Mutating a minibinder against a CGNR zinc finger protein

The starting design was a 65-residue, three-helix minibinder lying across a largely helical face of its target, a CGNR zinc finger domain-containing protein from Hyphomicrobiales. All structures and changes in binding described here came from prediction, not experiment.

Target sequence: MSVSWINDLIDRYGMTYPRAITERDITERDRDRLHEIAKEFRVIFSMPQDELANFSNAVLEKTRFSPRIMNHGGSGWHIHYYDDFSFDERIRSNTAMSIMSLIIHGEAGRLKTCKAETCGNVFVDTTRNASKVYCDVKTCGNRAHVANFRAKAQNSTPF

Starting design: MSEALRQYRKAIAELKAAKSMDEANLAITDFLVRLPEGGASPEVMALYREFREVVEEVARRARRR

In silico complex, binder last:
Amino acid sequence: MSVSWINDLIDRYGMTYPRAITERDITERDRDRLHEIAKEFRVIFSMPQDELANFSNAVLEKTRFSPRIMNHGGSGWHIHYYDDFSFDERIRSNTAMSIMSLIIHGEAGRLKTCKAETCGNVFVDTTRNASKVYCDVKTCGNRAHVANFRAKAQNSTPF
Amino acid sequence: MSEALRQYRKAIAELKAAKSMDEANLAITDFLVRLPEGGASPEVMALYREFREVVEEVARRARRR
């Protein structure tokens, strides 16, 4: 990836529009894209291993995952990964690679659904012994706390 | 808010501490699939910014191998 490509992108979005693209604009876009990607990937938690393999391969086929040999900046020949990807493509590629690694190492069981009643949130168990049972008591607790607060407020102030 | 943010900071810390691309990719995946519904408080936006920065740093390290 060349510096001129990055500068051209900044010029097109930062200087040629009536409003320059800011750090906040970029972060909000990235957040929205991450939520889109998260929705796409949550299906893996209900897939048998053969479907996981097909899914992860299909994700990589749709990305511009294309390692290249390059010699830019006079630093010598080297392989470029992930440098030419948009943030979205990078996240999709990294996530697909993690699924492939889980399959190869016989660790697809790290793809878990929270055992908390009524939660149903999914997570990846990154603990050393793969011993995690709940996605996050505080996240599930926060949602339950908000719902309980609303229910108690309604009950304590009768209709 | 601080408890919800603690889990995201923990995932970012695991990404920063990753010693292999496999570990980094698992941490990214865990962060991704846990994302709550919207709401963009300054603290949440700072976490998305930090997450992006760490992902880019991990990519730079992999490139320099």
């Amino acid at each position: 990836m060349s510096v001129s490509w990055i500068n051209d992108l900044i010029d097109r979005y930062g200087m040629t529009y009536p409003r320059a693209i800011t750090e906040r604009d970029i972060t909000e876009r990235d957040r929205d894209r991450l939520h889109e990607i998260a929705k796409e990937f949550r299906v893996i938690f209900s897939m048998p291993q053969d479907e996981l393999a097909n899914f992860s391969n299909a994700v990589l086929e749709k990305t511009r995952f294309s390692p290249r040999i390059m010699n830019h900046g006079g630093s010598g020949w080297h392989i470029h990964y992930y440098d030419d990807f948009s943030f979205d493509e990078r996240i999709r590629s990294n996530t697909a690679m993690s699924i492939m690694s889980l399959i190869i190492h016989g660790e697809a069981g790290r793809l878990k659904t929270c055992k908390a009643e009524t939660c149903g949130n999914v997570f990846v168990d990154t603990t050393r012994n793969a011993s995690k049972v709940y996605c996050d008591v505080k996240t599930c607790g926060n949602r339950a706390h908000v719902a309980n607060f609303r229910a108690k407020a309604q009950n304590s102030t009768p209709f | 808010m601080s408890e919800a943010l603690r889990q995201y900071r923990k995932a970012i810390a695991e990404l920063k501490a990753a010693k292999s691309m496999d570990e980094a990719n698992l941490a990214i995946t865990d962060f991704l699939v846990r994302l709550p519904e919207g709401g963009a408080s300054p603290e949440v936006m700072a976490l998305y910014r930090e997450f992006r920065e760490v992902v880019e740093e991990v990519a730079r390290r992999a490139r320099r191998r």

The binder's second helix ran along the target helix bearing Asn94 and Ser98 and reached toward the strand around Val124. Its third helix covered the target's Leu34, Phe87 and Ile91, while its first touched Asp136 and Lys138. Each mutant was compared with the incumbent, the best design up to that point.

R34Q, in the loop after the binder's second helix, was predicted to bind better. The arginine had rested on the target's Phe123 and hydrogen-bonded to the backbone of Cys135, but lay near the positive Lys132. Glutamine kept only the Phe123 contact, so relief of charge repulsion may have outweighed the lost bond. This mutant became the incumbent.

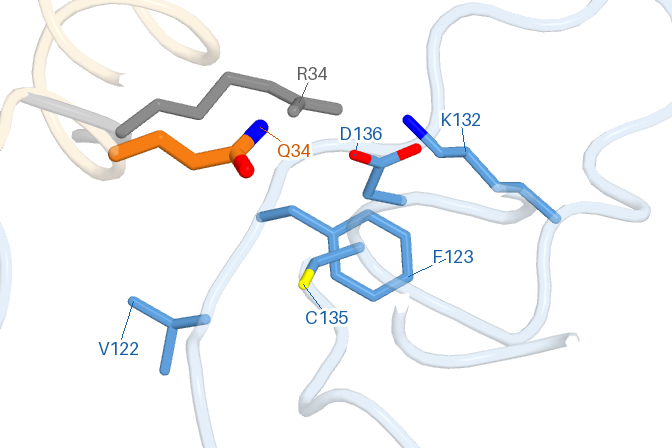
R34Q near the target's Phe123, Lys132 and Cys135, with the old side chain gray, the new one orange and target residues blue. In every panel, a dashed line is a polar contact in that particular model; some don't hold up in repeat predictions, and the text doesn't count them.

T29L, in the second helix, left computed binding about the same. Leucine gave up threonine's hydrogen bond to the target's Ser98, kept the packing on Thr95 and Val124, and reached Ile44. Added nonpolar contact apparently balanced the polar loss, and the incumbent stayed.

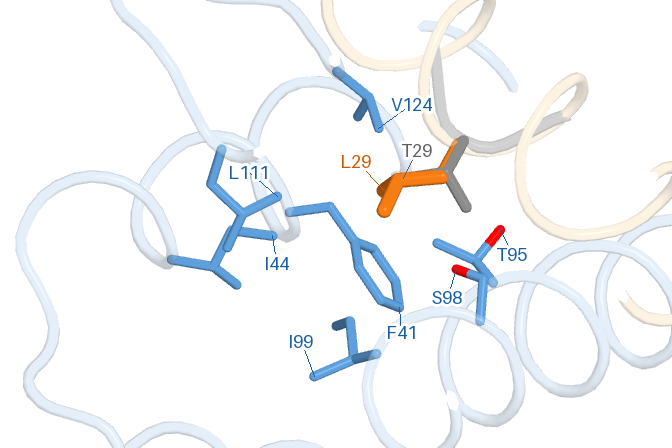
T29L among the target's Ile44, Thr95, Ser98 and Val124.

R52W with R63M ranked far lower. Arg52, in the binder's third helix, had formed a salt bridge with the target's Asp30. Tryptophan lost it, lying instead against the target's Ile21, Ile26 and Phe87. Near the binder's tail, methionine removed a like-charge approach to the target's Arg90 but made little contact. The whole binder shifted, and the two mutations' effects could not be separated here.

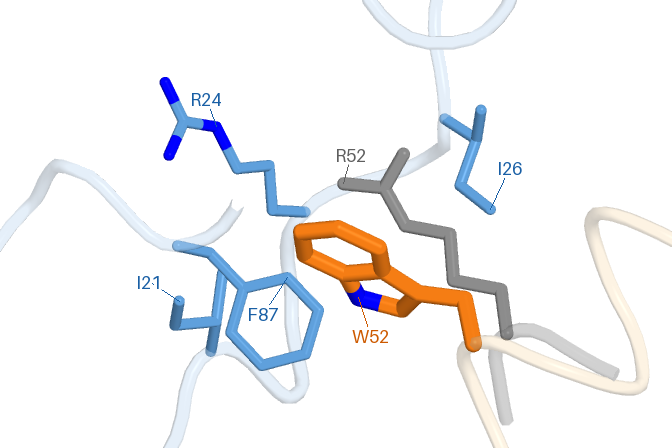
R52W by the target's Ile21, Ile26 and Phe87, with the old binder overlaid on the new pose.

L26I with V33F, both in the second helix, made predicted binding stronger. Val33 had touched the target's Phe45, Val122 and Phe123. Phenylalanine gave up Phe123 and a backbone hydrogen bond to Arg42, but packed against Ala38, Phe41, Arg42, Phe45 and Val122. The binder's residue 26 meanwhile moved from the target's Leu102 to Ser98. Fuller occupation of a largely hydrophobic pocket is a plausible explanation, although neither mutation was tested alone. Both joined R34Q in the new incumbent.

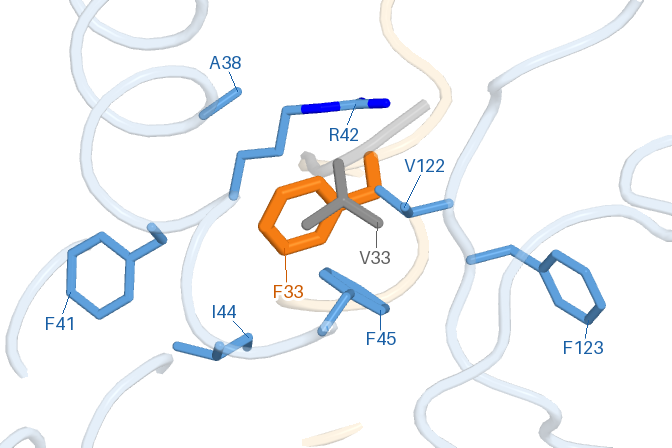
V33F among the target's Ala38, Phe41, Arg42, Phe45 and Val122.

For T29L with M45D, the predicted effect was strongly negative. Leucine again lost the hydrogen bond to the target's Ser98. In the third helix, Met45 had lain against the target's Thr27 and Glu28, whereas aspartate kept Thr27 and formed a salt bridge with Arg31. The binder's Leu32 also lost touch with the target's Thr95. These modest changes did not readily explain so large a drop.

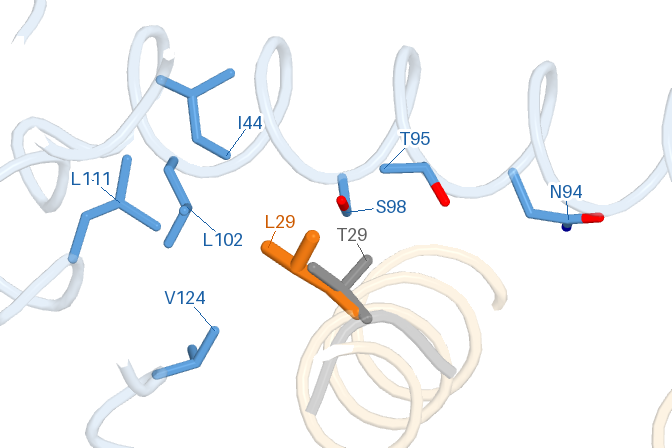
T29L near the target's Thr95, Ser98 and Val124.

M45D alone ranked level with the incumbent and was not kept. The salt bridge to the target's Arg31 formed again, perhaps offsetting the loss of packing on Glu28 and of a backbone hydrogen bond from the binder's Gly39 to Arg31. Aspartate by itself therefore did not account for the preceding result.

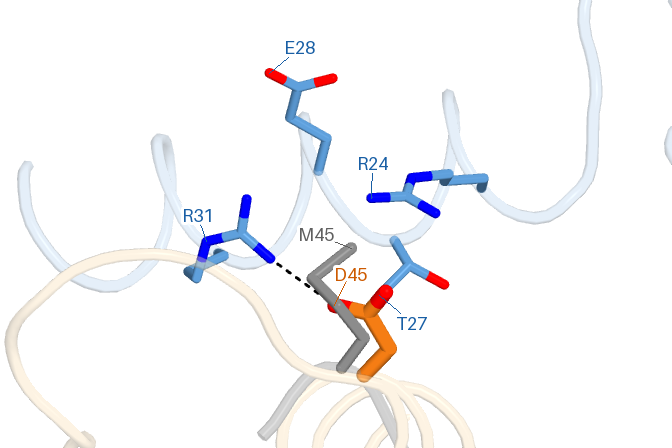
M45D beside the target's Thr27, Glu28 and Arg31.

A59N, late in the third helix, had essentially no predicted effect. Asparagine preserved alanine's contact with the target's Arg90 and added a hydrogen bond to Asn94. Such a bond may earn little when both partners could otherwise bond to water.

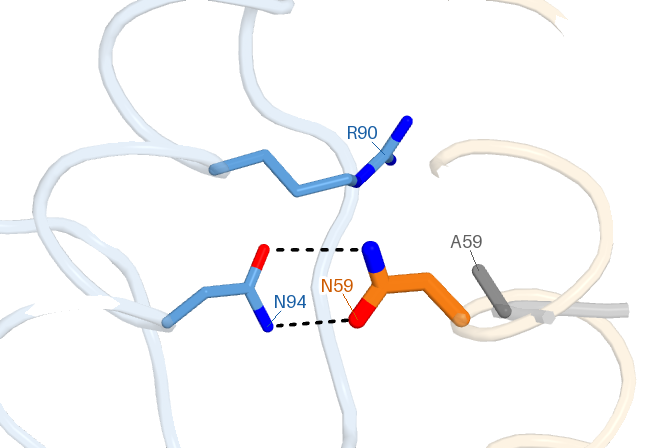
A59N with the target's Arg90 and Asn94.

With Q7F, in the first helix, computed binding went down. Glutamine had rested against the target's Asp136, but phenylalanine found no lasting partner, and the binder's Arg6 and Glu14 lost their contacts with the target's Lys138 and Thr126. An aromatic ring probably suited this charged patch less well than an amide did.

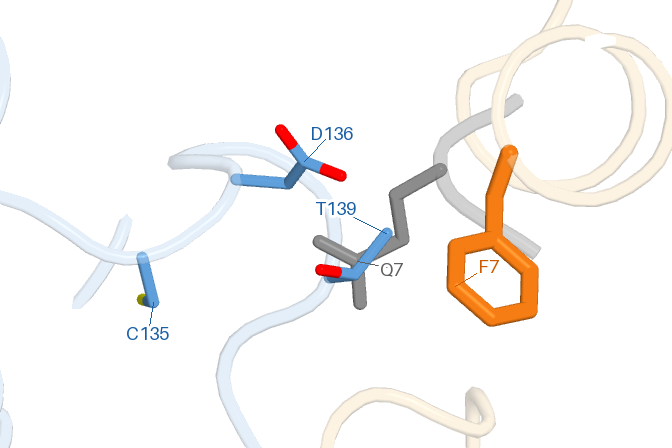
Q7F near the target's Cys135, Asp136 and Thr139.

N25F with A40P was predicted to bind much worse. Asn25, in the second helix, had hydrogen-bonded to the target's Asn94 and touched Met97 and Ser98. Phenylalanine lost that bond and lay toward Thr95, Leu102, Leu111 and Val124, while the first helix lost contacts. The binder's loop residue 40 only grazed the target before and after. Either the bulky ring or proline's restricted backbone could have been responsible.

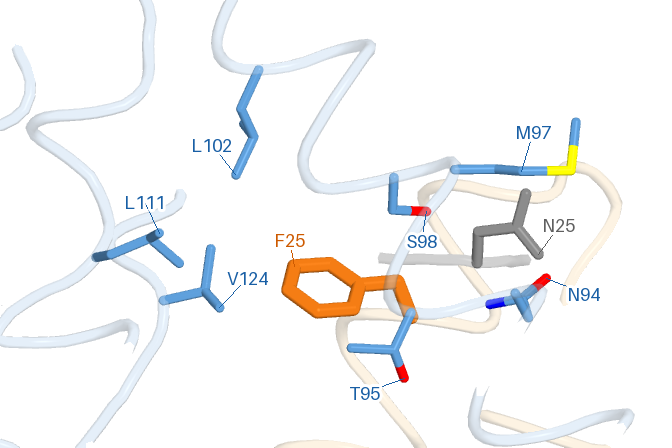
N25F near the target's Asn94, Ser98, Leu102 and Leu111.

R52F on its own ranked far below the incumbent. Phenylalanine packed against the target's Ile21, Ile26, Asp30, Leu34 and Phe87, yet could not replace arginine's salt bridge to Asp30. Together with the tryptophan mutant, this suggested that pairing with that carboxylate mattered more than extra hydrophobic contact.

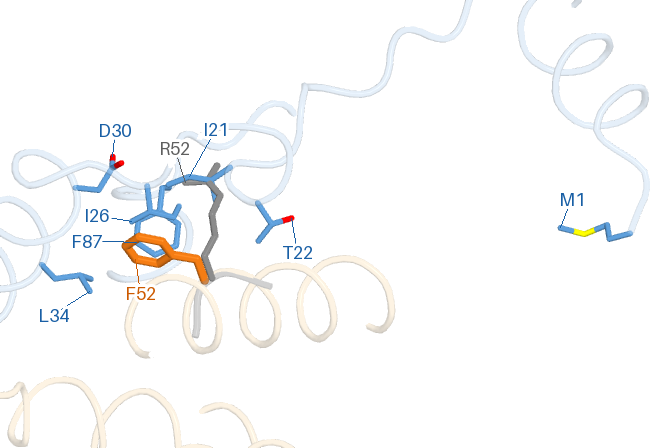
R52F among the target's Ile21, Ile26, Asp30, Leu34 and Phe87.

M21P with Y48L made predicted binding much weaker. Tyr48, in the third helix, had lain across the target's Arg31 and Leu34. Leucine kept Arg31 but exchanged Leu34 for the target's Ile26, and the binder changed position. The binder's Met21 had only brushed the target's Asn94, and proline made no stable contact, though it could have altered the start of the second helix.

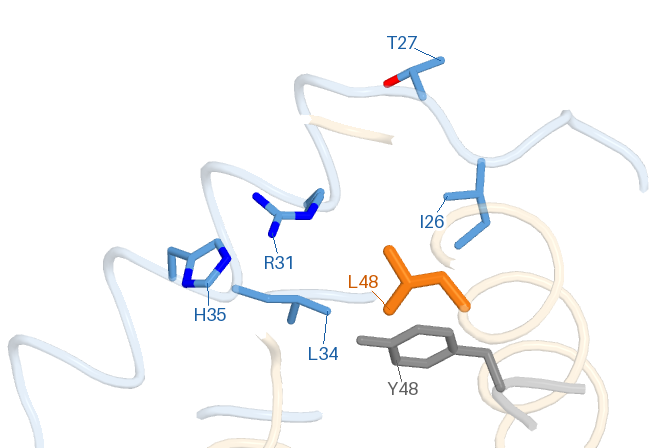
Y48L near the target's Ile26, Arg31 and Leu34.

R63K left the ranking essentially unchanged. In this incumbent, Arg63 formed a salt bridge with the target's Asp83, which lysine scarcely reached. An ion pair so near the end of the chain seemed to contribute little.

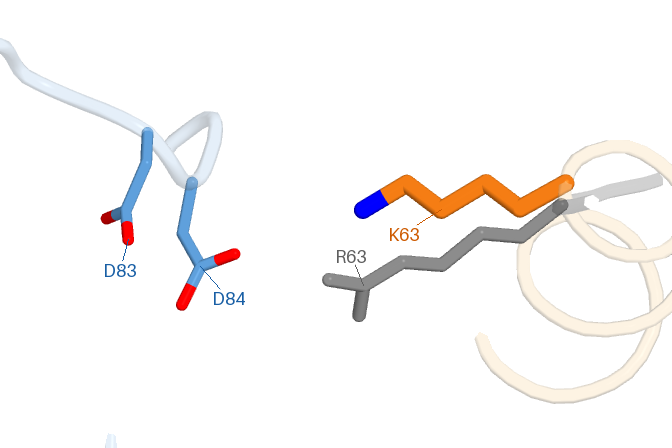
R63K beside the target's Asp83 and Asp84.

A59M was predicted to bind about as well as the incumbent. Methionine touched the target's Arg90, as alanine had, while the binder's Val55 lost contact with that residue. The longer side chain found no new partner.

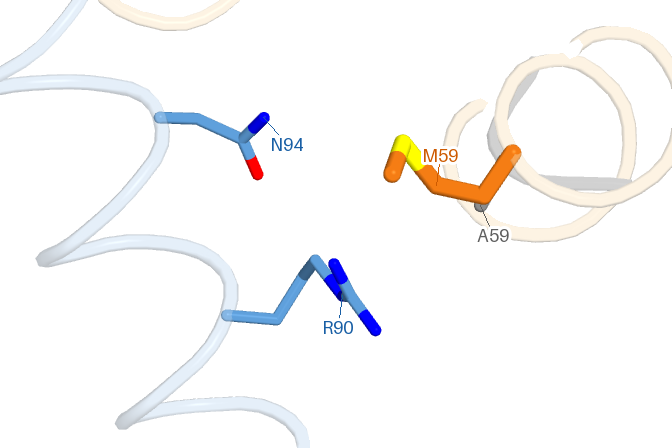
A59M next to the target's Arg90 and Asn94.

Combining T29L with A59N moved computed binding neither up nor down appreciably. Leucine touched the target's Ser98 and Val124 without the hydrogen bond, and asparagine only skimmed Arg90 and Asn94. The bond from the binder's Thr29 again appeared dispensable, leaving the poor result with M45D peculiar to that pairing.

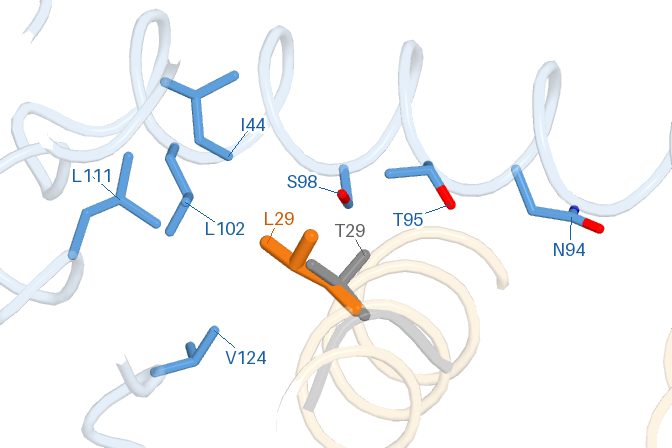
T29L beside the target's Asn94, Ser98 and Val124.

Y48L with A59N sent computed binding sharply down. Leucine again left the target's Leu34 for its Ile26, and asparagine made only a glancing contact with Asn94. The binder shifted, and its Phe51 also came away from the target's Leu34. Because A59N alone had been neutral, losing the tyrosine was the likelier cause, perhaps because its broad ring helped seat the third helix.

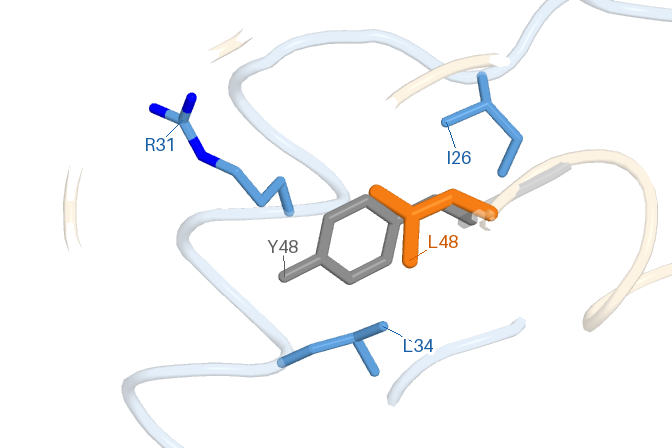
Y48L by the target's Ile26, Arg31 and Leu34, with the old binder overlaid on the new pose.

I28Y with F51I ranked much lower. The binder's Ile28, in the second helix, had touched the target's Asn94, and its Phe51, in the third, had covered the target's Leu34, Phe87 and Ile91. The mutant could not be placed reliably, so its contacts were unknown. Crowding at 28 and reduced hydrophobic cover at 51 were both possible.

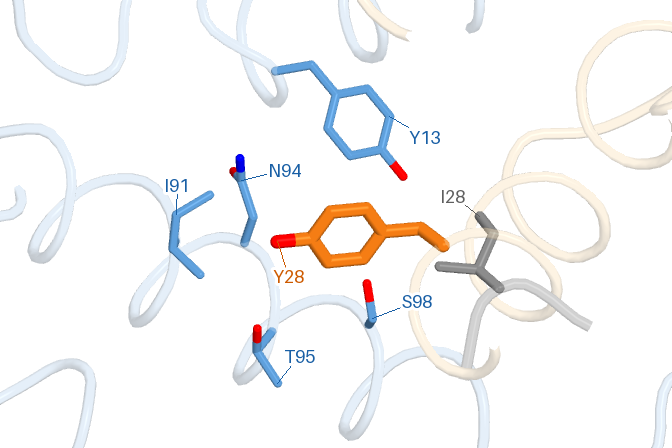
I28Y near the target's Ile91, Asn94 and Thr95.

The predicted effect of I26F with Y48K was strongly negative. A bulky ring replaced the isoleucine that had touched the target's Ser98, and a flexible cation replaced the tyrosine beside the target's positive Arg31. Repulsion there was conceivable, but the modelled arrangement was too uncertain to assign a cause.

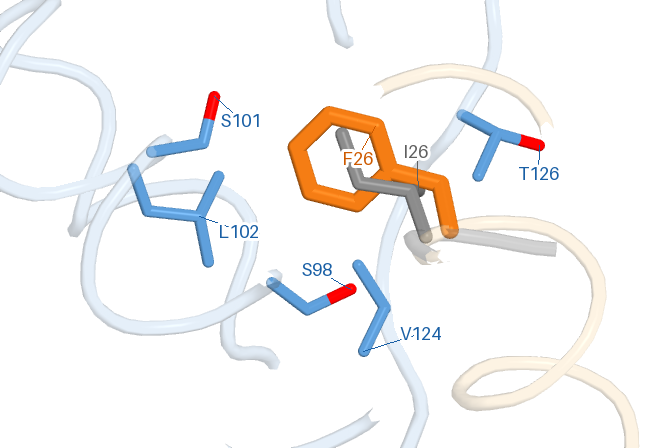
I26F near the target's Ser98, Ser101 and Leu102.

E14K with R63Q was neutral for predicted binding. In the first helix, lysine hydrogen-bonded to the target's Thr126 as glutamate had, consistent with a hydroxyl's ability to donate or accept. Glutamine at 63 lost contact with the target's Asp83, again at little apparent cost.

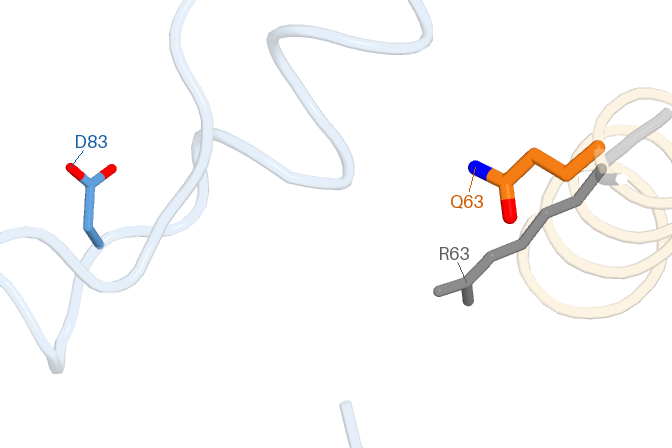
R63Q near the target's Asp83.

The best design overall thus carried L26I, V33F and R34Q. It ranked far higher than the starting design, and its interface was predicted with confidence.

Final design: MSEALRQYRKAIAELKAAKSMDEANIAITDFLFQLPEGGASPEVMALYREFREVVEEVARRARRR

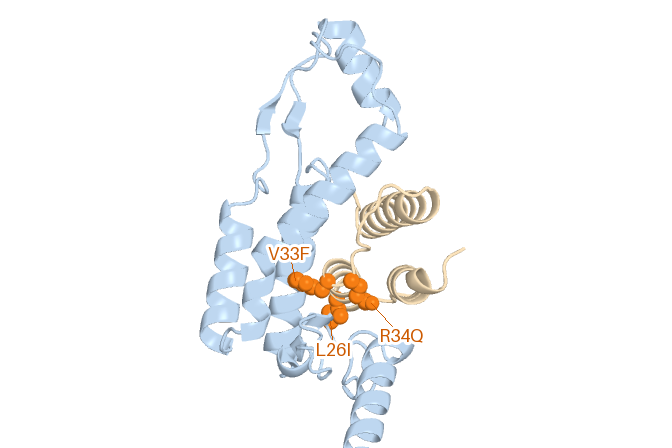
The final complex, with the target pale blue, the binder pale orange and the side chains that differ from the start as orange spheres.

Against this target, the predictions favored a hydrophobic center with well-matched polar residues around it. On the second helix, they favored phenylalanine at binder position 33, against the target's Phe41, Phe45 and Val122, together with isoleucine at 26. At 34 they preferred neutral glutamine to an arginine near the target's Lys132. On the third helix, they favored arginine at 52 for the target's Asp30 and, less directly, tyrosine at 48 across its Arg31 and Leu34. The binder's Leu32, Phe51 and Val55 supplied further nonpolar packing, and its Asn25 a hydrogen bond, though their individual worth was not established.

Binder positions 14, 29, 45, 59 and 63 tolerated some substitutions without predicted gain. The predictions argued against aromatic rings in place of the binder's Gln7 or Arg52, against removing its Tyr48, and against assuming that separately tolerated mutations, such as T29L and M45D, would be tolerated together.